The target is a bacterial DNA-binding protein of the MmcQ/YjbR family, or possibly one domain of it: MDRITVNPLTFADVCALAATLPSVEVGTSYGTPALKVRDKAFARLWEDGTTLVLKVPFAVRDHLLASAPATYFVTDHYLGYPAVLVRLGAANTEELTPLLEEAWRQVAPKRLLQEHERLHGDSKSQPG

The starting binder is a nanobody of 112 residues: EVQLVESGGGLVQAGGSLRLSCVASGIIISNREMAWYRQPPGNERDWVATIRGGSTVYADSVKGRFTVSRDNAKNTLYLQMNSLEPEDTATYYCWDPKNYIWGQGTLVTVSS

In silico complex, binder last:
């Protein structure tokens, strides 16, 4: 499938991608906008306004850093934290959508996970 | 529905070789991003290797010893593991990042 990425993604675009996930709220974390479920943040905008801090397991981070270093990085501050930094200017929706859902799964309560599986396990829609 | 089934695990002596297979159904793996992970007993999952289109990248701990390939006609991903060490003992999983689908894993035990 041909996809033309014309404009850098913004945090508003990230919010739109996450909108299908149950009980996602926009709030703040560490003074910047964040995506949360039941008061637990799974993504937040870094202070530069163009980088997303996204919760990911360390093994998934290793994969992202190796396979797409132009988009994903980590600083010394975040080395011990299970998160990756995403350059929104280099990111695309096809790759970011499943990562947002995975981040949501890491913090969502079990009931929300079960409901999400029921709705999407019954449909043939393309994942994220 | 997407399914990934790993096979080829077993007991092997240090220095030996083993080839793992991951048969996919419900997706076409040709040119698709796919990955191998492993989980040593009692430890967290580790990333092993990723194949995306014609490119492969490897974790430092396996680089030069492991090779990922695929057979598009069989819709199968392979992990060729050479010069195996006891530290390679783990359950090996293939993973489809796009659908969040893991296989059930295949156990590799490397004896010293």
């Amino acid at each position: 499938m041909d996809r033309i990425t014309v404009n850098p993604l913004t945090f508003a675009d990230v919010c739109a991608l996450a909108a299908t996930l149950p009980s996602v709220e926009v709030g703040t974390s560490y003074g910047t906008p964040a995506l949360k479920v039941r008061d637990k943040a799974f993504a937040r905008l870094w202070e530069d306004g163009t980088t997303l801090v996204l919760k990911v397991p360390f093994a998934v981070r290793d994969h992202l850093l190796a396979s797409a270093p132009a988009t994903y990085f980590v600083t010394d501050h975040y080395l011990g934290y299970p998160a990756v930094l995403v350059r929104l200017g280099a990111a695309n929706t096809e790759e970011l959508t499943p990562l947002l859902e995975e981040a949501w799964r890491q913090v969502a309560p079990k009931r929300l996970l079960q409901e999400h599986e029921r709705l999407h396990g019954d449909s043939k829609s393309q994942p994220g | 529905e997407v399914q990934l089934v790993e096979s080829g695990g077993g007991l092997v002596q240090a220095g030996g070789s083993l080839r793992l297979s991951c048969v996919a159904s419900g997706i076409i793996i040709s040119n698709r991003e796919m990955a191998w992970y492993r989980q040593p007993p009692g430890n967290e999952r580790d990333w092993v290797a990723t194949i995306r289109g014609g490119s492969t990248v490897y974790a430092d701990s396996v680089k030069g010893r492991f090779t990922v390939s695929r057979d598009n006609a069989k819709n199968t991903l392979y992990l060729q593991m050479n010069s195996l060490e006891p530290e390679d003992t783990a359950t090996y999983y293939c993973w489809d990042p796009k659908n969040y689908i893991w296989g059930q894993g295949t156990l590799v035990t490397v004896s010293s």

Residues are numbered sequentially along each chain, not by an antibody convention. Every structure and every verdict on binding comes from computation rather than measurement.

The site spans two largely helical stretches of the target. One presents Ala59, Val60, Asp62, His63, Ala66 and Ser67. The other sets nonpolar Pro98 and Leu99 among acidic Glu94, Glu95 and Glu102.

On the first stretch, the binder's Glu33 and Thr50 hydrogen bond to target His63, while its Tyr37, Trp47, Val57 and Trp95 cover the surrounding surface. On the second, binder Arg52 and Lys98 form salt bridges, and binder Tyr100 adds packing. This design is the current lead until a trial improves on it.

## Trial 1: T50S

Modelling T50S suggests much poorer binding to the target. Thr50, in CDR2, both hydrogen bonds to target His63 and rests against it. Serine keeps the hydroxyl but lacks the methyl group, and the variant cannot be placed reliably on the target. In these surroundings, the methyl may help to seat the hydroxyl.

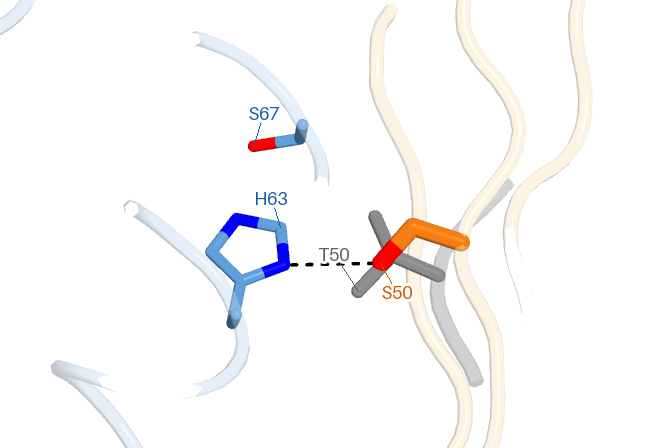
T50S near target His63 and Ser67, with the old side chain in gray, the new one in orange and target residues in blue. Each close-up shows one of several predicted models, with close polar atoms joined by dashes; the text follows the consensus of the predictions, so the two can differ.

## Trial 2: K98R

Predicted binding after K98R is far worse than that of the current lead. Lys98, in CDR3, lies against target Glu94 and forms a salt bridge with it. Arginine preserves the charge, yet no dependable complex emerges. Its broader, flat guanidinium group may fit this position poorly.

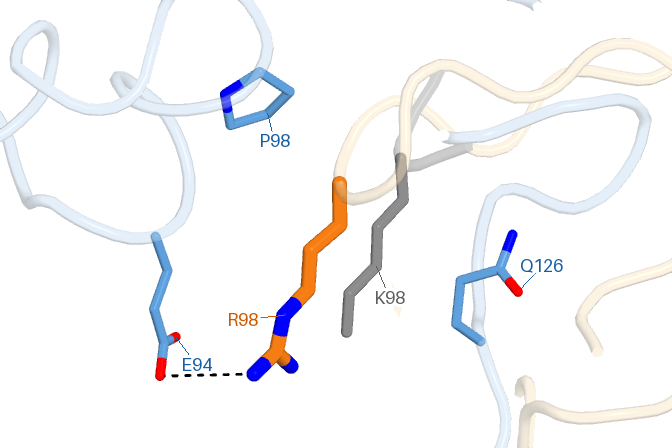
K98R with target Glu94, Pro98 and Gln126.

## Trial 3: R32N, K98R and Y100R

The variant carrying R32N, K98R and Y100R is expected to bind far less avidly than the current lead. Arg32, in CDR1, has no lasting target contact, whereas in CDR3 Lys98 pairs with target Glu94 and Tyr100 covers target Pro98 and Glu102. The new contacts are uncertain. K98R is damaging alone, so little can be concluded about the other two mutations.

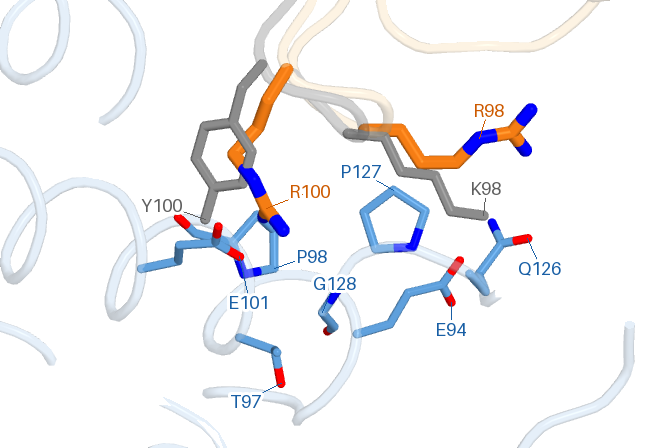
Y100R and K98R, overlaid on the earlier design's pose, near target Glu94, Pro98 and Glu101.

## Trial 4: R52N, V57R and P97G

With R52N, V57R and P97G, the binder is predicted to bind much less strongly. In CDR2, the mutations remove the charge that pairs with target Glu95 and replace a compact valine against target Ala66 and Ser67 with a long, charged chain. In CDR3, a rigid proline that grazes target Pro98 becomes flexible glycine. Any of these could explain why the variant finds no convincing position.

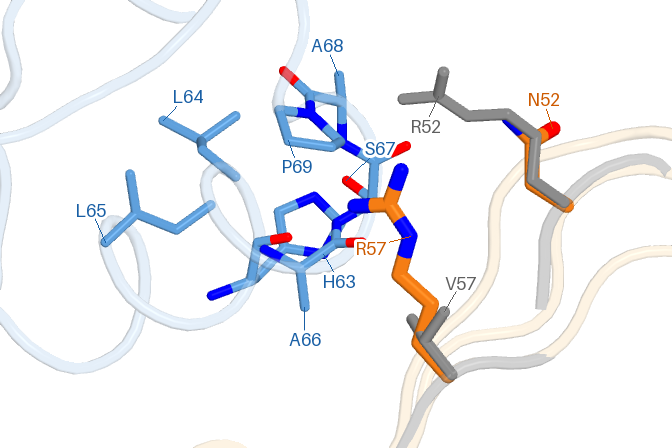
V57R and R52N, overlaid on the earlier design's pose, near target His63, Ala66, Ser67 and Ala68.

## Trial 5: E33V

For the E33V variant, computed binding deteriorates sharply. Glu33, in CDR1, touches target His63 and hydrogen bonds to it. Valine yields no trustworthy arrangement of the two proteins, perhaps because a branched, nonpolar side chain is ill suited to this polar patch.

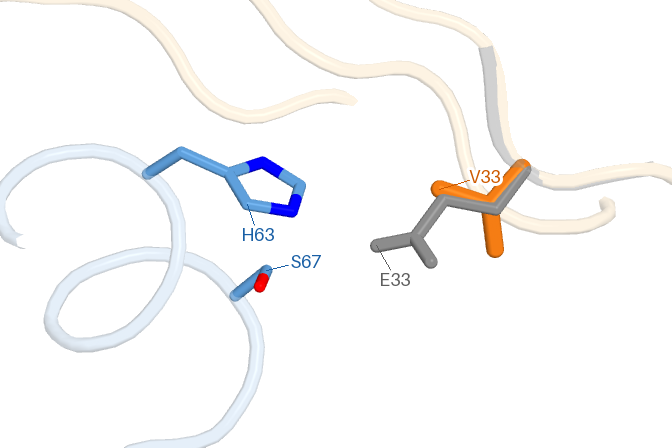
E33V, overlaid on the earlier design's pose, with target His63 and Ser67.

## Trial 6: R52Y, K98R and Y100R

If the binder takes on R52Y, K98R and Y100R, its engagement with the target is expected to be severely impaired. Neutral tyrosine cannot reproduce the salt bridge from Arg52 to target Glu95, and position 100 loses the ring that lies on target Pro98 and Glu102. The resulting complex is too uncertain to interpret, and K98R could again account for the decline by itself.

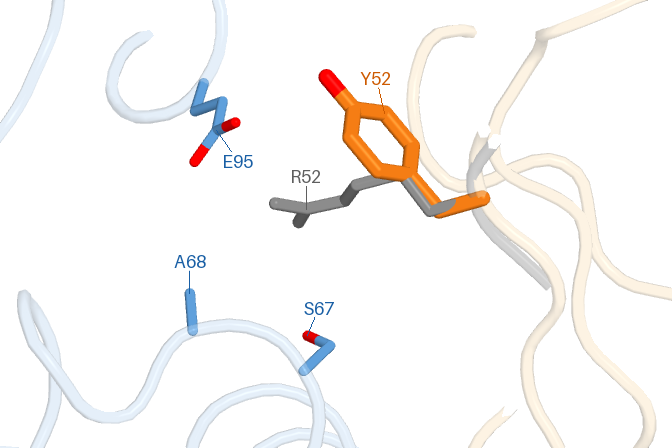
R52Y, overlaid on the earlier design's pose, with target Ser67, Ala68 and Glu95.

## Trial 7: N99Y

Modelling N99Y points to much poorer binding. Asn99, in CDR3, makes no consistent contact with the target, and the tyrosine variant has no well-defined placement, so contacts do not explain the result. One possibility is that the bulky ring disturbs the loop between binder Lys98 and Tyr100.

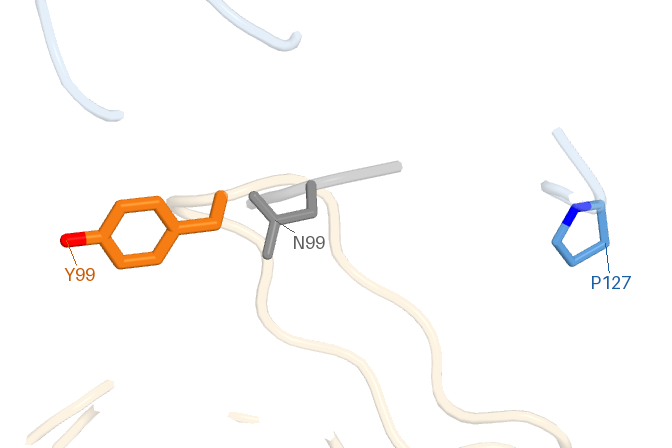
N99Y with target Pro127.

## Trial 8: Y100T

Binding after Y100T is predicted to fall far below that of the current lead. Tyr100 offers a broad surface to target Pro98 and Glu102. Threonine is probably too small to cover the same ground, and the variant settles into no reliable complex. The starting design remains the current lead.

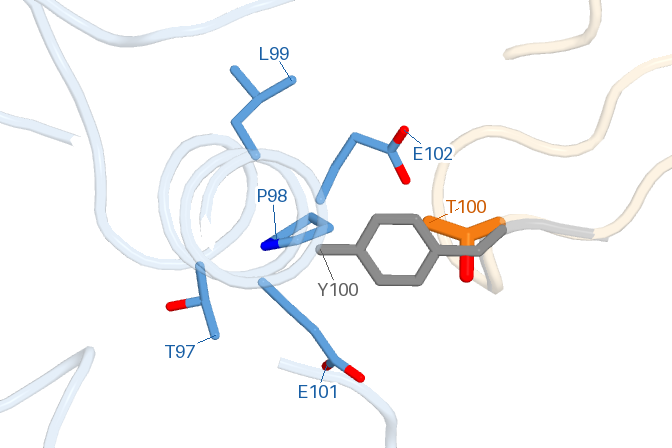
Y100T, overlaid on the earlier design's pose, near target Pro98, Leu99 and Glu102.

## Trial 9: E33D

The E33D variant is expected to bind more avidly than the current lead, and replaces it. Aspartate is one methylene shorter than glutamate. It gives up the contacts with target His63 and sits near the like charge of target Glu95, neither of which looks helpful. However, binder Thr50 and Arg52 now both reach target Ser67. The shorter side chain may let CDR2 settle closer, so that the benefit appears at its neighbors.

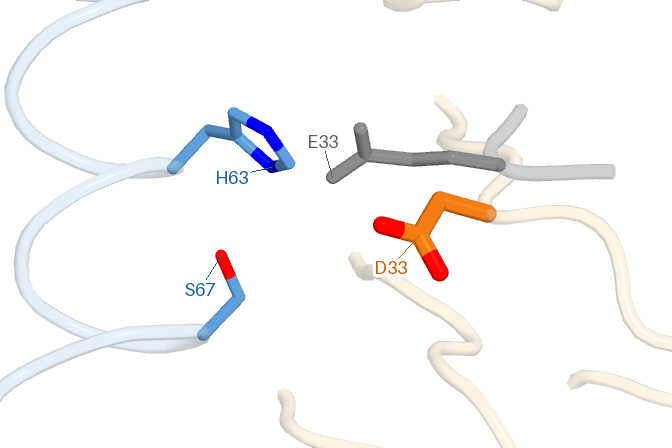
E33D with target His63 and Ser67.

## Trial 10: Y100Q

With Y100Q, the binder is predicted to hold the target much less strongly. In the current lead, Tyr100 leans on target Glu102. Glutamine reaches farther than threonine, but it too leaves the binder without a credible placement. A flexible polar chain seems a poor substitute for the flat ring, and tyrosine stays.

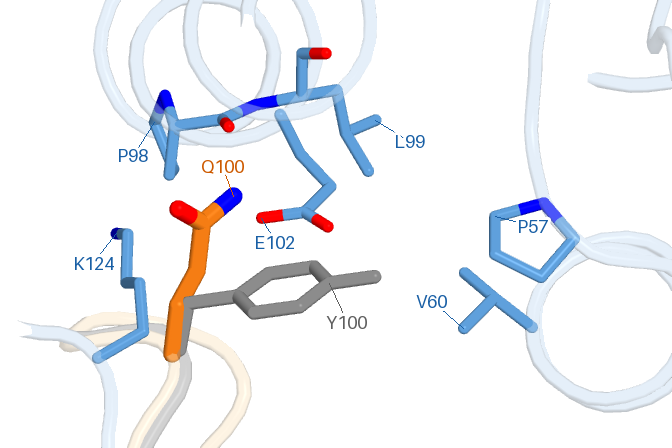
Y100Q, overlaid on the earlier design's pose, near target Val60, Pro98, Leu99 and Glu102.

## Trial 11: T50S

For T50S, now combined with Asp33, modelled binding deteriorates steeply. Thr50 hydrogen bonds to target His63 and fits against both that residue and target Ser67. With serine the bound arrangement becomes uncertain, which suggests that this lead also depends on the packing that threonine supplies.

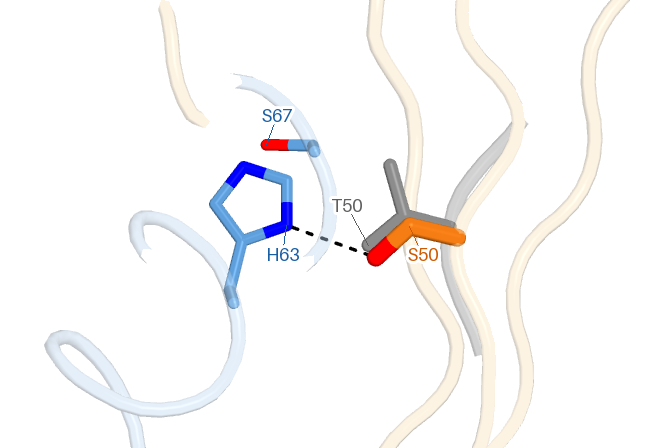
T50S with target His63 and Ser67.

## Trial 12: R52K

If the binder takes on R52K, its predicted engagement is greatly enhanced, and the variant becomes the current lead. Arg52 contacts target Ser67 and forms a salt bridge with target Glu95. Lysine keeps only the Ser67 contact, so the contacts do not account for the gain. Its slimmer side chain may be easier to accommodate here while still offering positive charge to an acidic region.

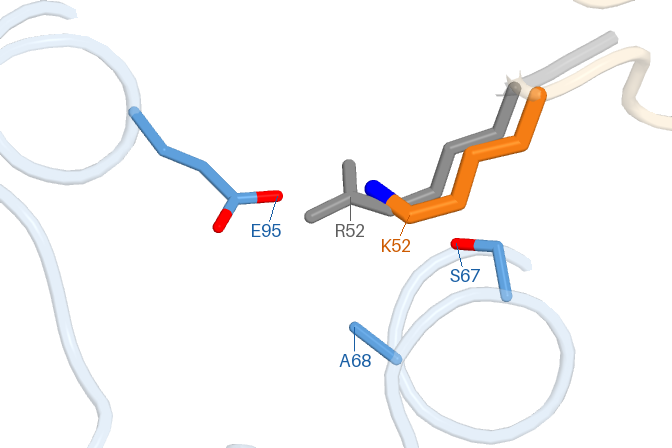
R52K with target Ser67, Ala68 and Glu95.

## Trial 13: T50S

Modelling T50S alongside Asp33 and Lys52 suggests much poorer binding. Ser50 retains the hydrogen bond to target His63 but loses threonine's close fit against target His63 and Ser67. A new contact between binder Arg45 and target Pro127 does not make up the difference. The hydrogen bond alone appears insufficient in this setting, and Thr50 is retained.

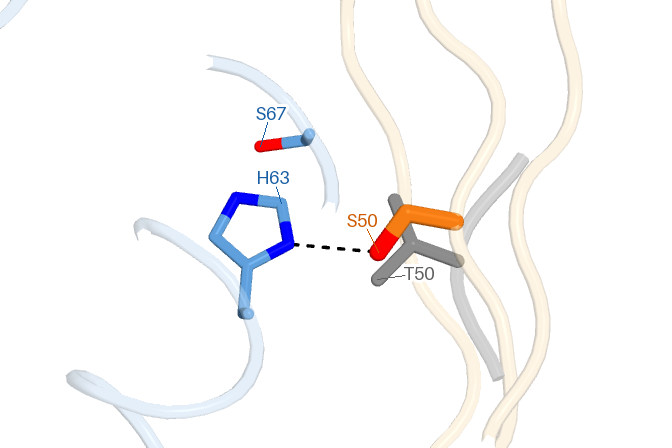
T50S beside target His63 and Ser67.

## Trial 14: K52R, V57P and P97L

Computed binding after K52R, V57P and P97L is better than that of the current lead, and all three are carried forward. Arg52 restores the salt bridge to target Glu95 while still touching target Ser67. Pro57 keeps valine's contact with target Ala66 but not with Ser67. Where Pro97 only brushes target His63 and Pro98, Leu97 packs against target Glu95 and Leu99.

Elsewhere, binder Asp33 gains hydrogen bonds to target His63 and Ser67, and binder Ala35 meets the same histidine. Leucine's longer nonpolar reach is a plausible contributor, but the trial cannot assign credit to any one mutation.

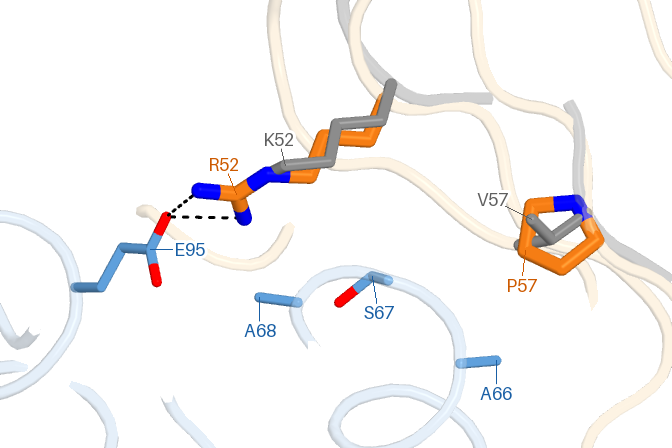
K52R and V57P with target Ala66, Ser67, Ala68 and Glu95.

## Trial 15: R52L

The R52L variant is expected to bind far less avidly than the current lead. Leucine cannot replace arginine's ionic pairing with target Glu95, and no dependable complex is obtained. Since lysine serves well without that salt bridge, the likelier requirement is a long, positively charged side chain near target Ser67 and Glu95.

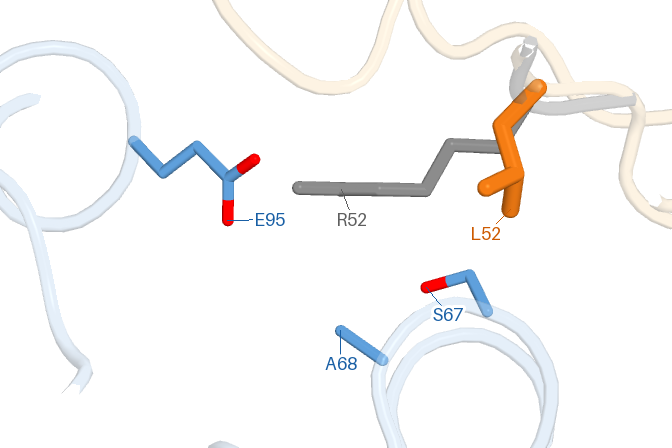
R52L, overlaid on the earlier design's pose, with target Ser67, Ala68 and Glu95.

## Trial 16: I101Y

With I101Y, the binder is predicted to bind much less strongly. Ile101, in CDR3, only skims target Lys124, and tyrosine finds no stable partner. The other changes are indirect: binder Tyr37 gains packing and a hydrogen bond with target His63, while binder Ala35 loses that histidine and binder Trp95 loses target Val60. The larger ring may shift the interface at the expense of its central packing.

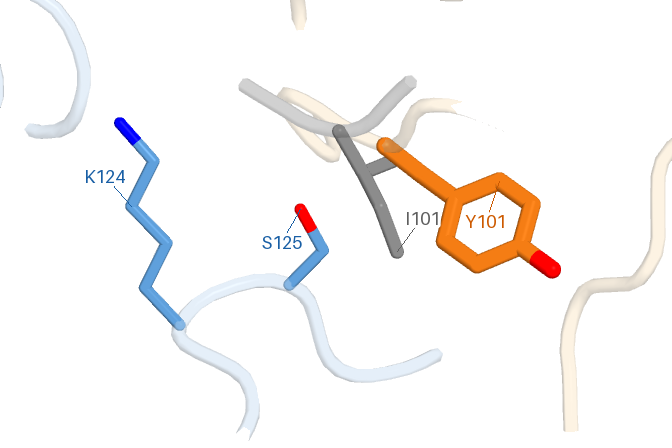
I101Y with target Lys124 and Ser125.

## Trial 17: A35T

For the A35T variant, predicted binding deteriorates greatly. Ala35, in CDR1, rests its methyl group on target His63, whereas threonine hydrogen bonds to it. Further hydrogen bonds form from binder Tyr37 to that histidine and from binder Arg52 to the backbone of target Ser67. However, binder Asp33 loses its bonds to target His63 and Ser67, and binder Tyr100 leaves target Val60. The new bonds seem to displace a better arrangement, and alanine stays.

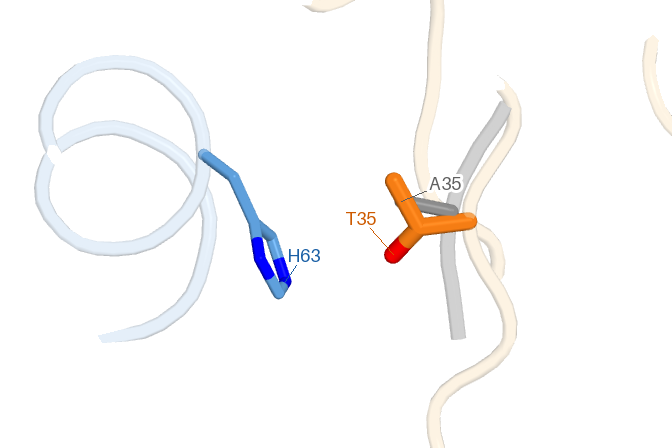
A35T with target His63.

## Trial 18: T50S

If the lead carrying Asp33, Pro57 and Leu97 takes on T50S, its engagement is predicted to be enhanced, and the mutation is kept. As in trial 13, serine preserves the hydrogen bond to target His63 and sheds threonine's packing. This time binder Arg52 gains contact with target Ala68 and binder Pro57 with target Ser67, although binder Asp33 loses its bond to that serine. The mutations of trial 14 may allow CDR2 to use the room left by the methyl group.

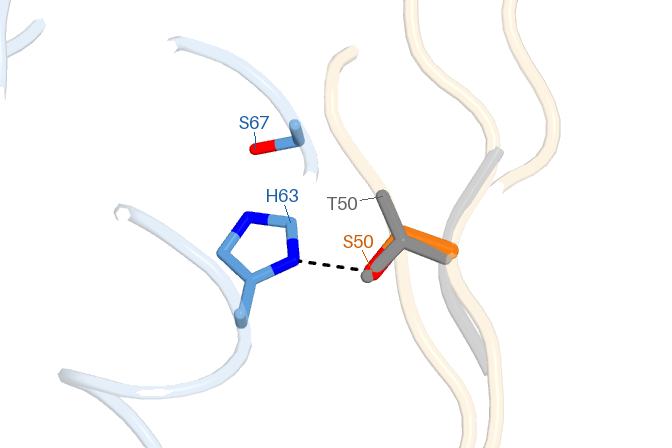
T50S near target His63 and Ser67.

## Trial 19: Y100I

Modelling Y100I suggests poorer binding, and the current lead stands. Tyr100 now spans target Val60, Leu99 and Glu102, touching both stretches of the site. Isoleucine keeps target Glu102 and picks up Pro98, but loses Val60 and Leu99. A nonpolar side chain apparently does only part of the job without the ring's reach.

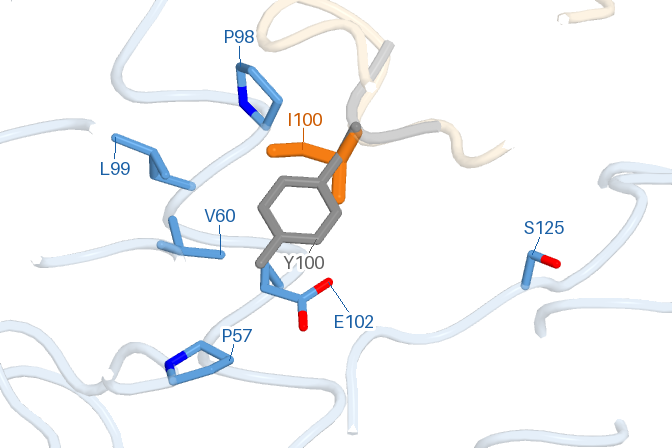
Y100I near target Val60, Pro98, Leu99 and Glu102.

## The resulting design

The best design overall comes from trial 18 and differs from the start by E33D, T50S, V57P and P97L. Its predicted binding is far better than that of the starting design, and its interface is modelled with confidence.

Its sequence is: EVQLVESGGGLVQAGGSLRLSCVASGIIISNRDMAWYRQPPGNERDWVASIRGGSTPYADSVKGRFTVSRDNAKNTLYLQMNSLEPEDTATYYCWDLKNYIWGQGTLVTVSS

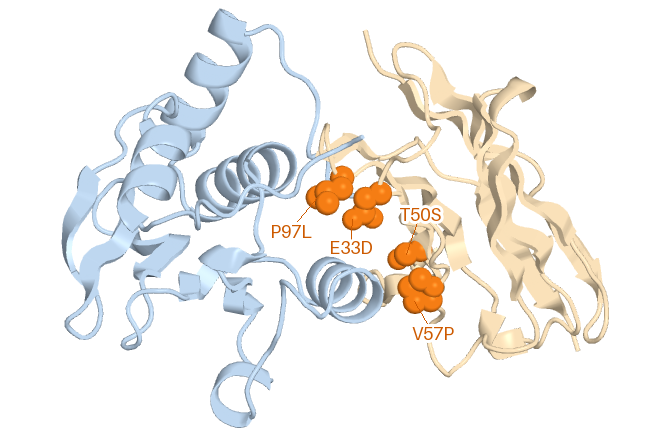
The whole final complex, with the target in pale blue, the binder in pale orange and side chains that differ from the start as orange spheres.

## What this target wants from a binder

The predictions favor small side chains around target His63: aspartate at binder position 33 and a hydroxyl at 50 for hydrogen bonding, with alanine at 35 for packing. The best hydroxyl donor depends on its neighbors. Serine is preferred only in the background containing Pro57 and Leu97, and threonine in every earlier one tested.

Around this polar center, the favored design supplies aromatic and nonpolar surface. Binder Tyr37, Trp95 and Trp102 gather on target Val60, while binder Trp47 and Pro57 together cover target Asp62, His63, Ala66 and Ser67. Binder Leu97 and Tyr100 meet target Leu99, and tyrosine outperforms every replacement tried at position 100. Near target Glu95, binder position 52 does best with lysine or arginine.

The predictions argue against nonpolar replacements such as valine at binder position 33 or leucine at 52, threonine at 35, and loss of the ring at 100. They also disfavor arginine for binder Lys98 and tyrosine at 99 or 101, which suggests that CDR3 must keep its shape even where it has little direct contact with the target.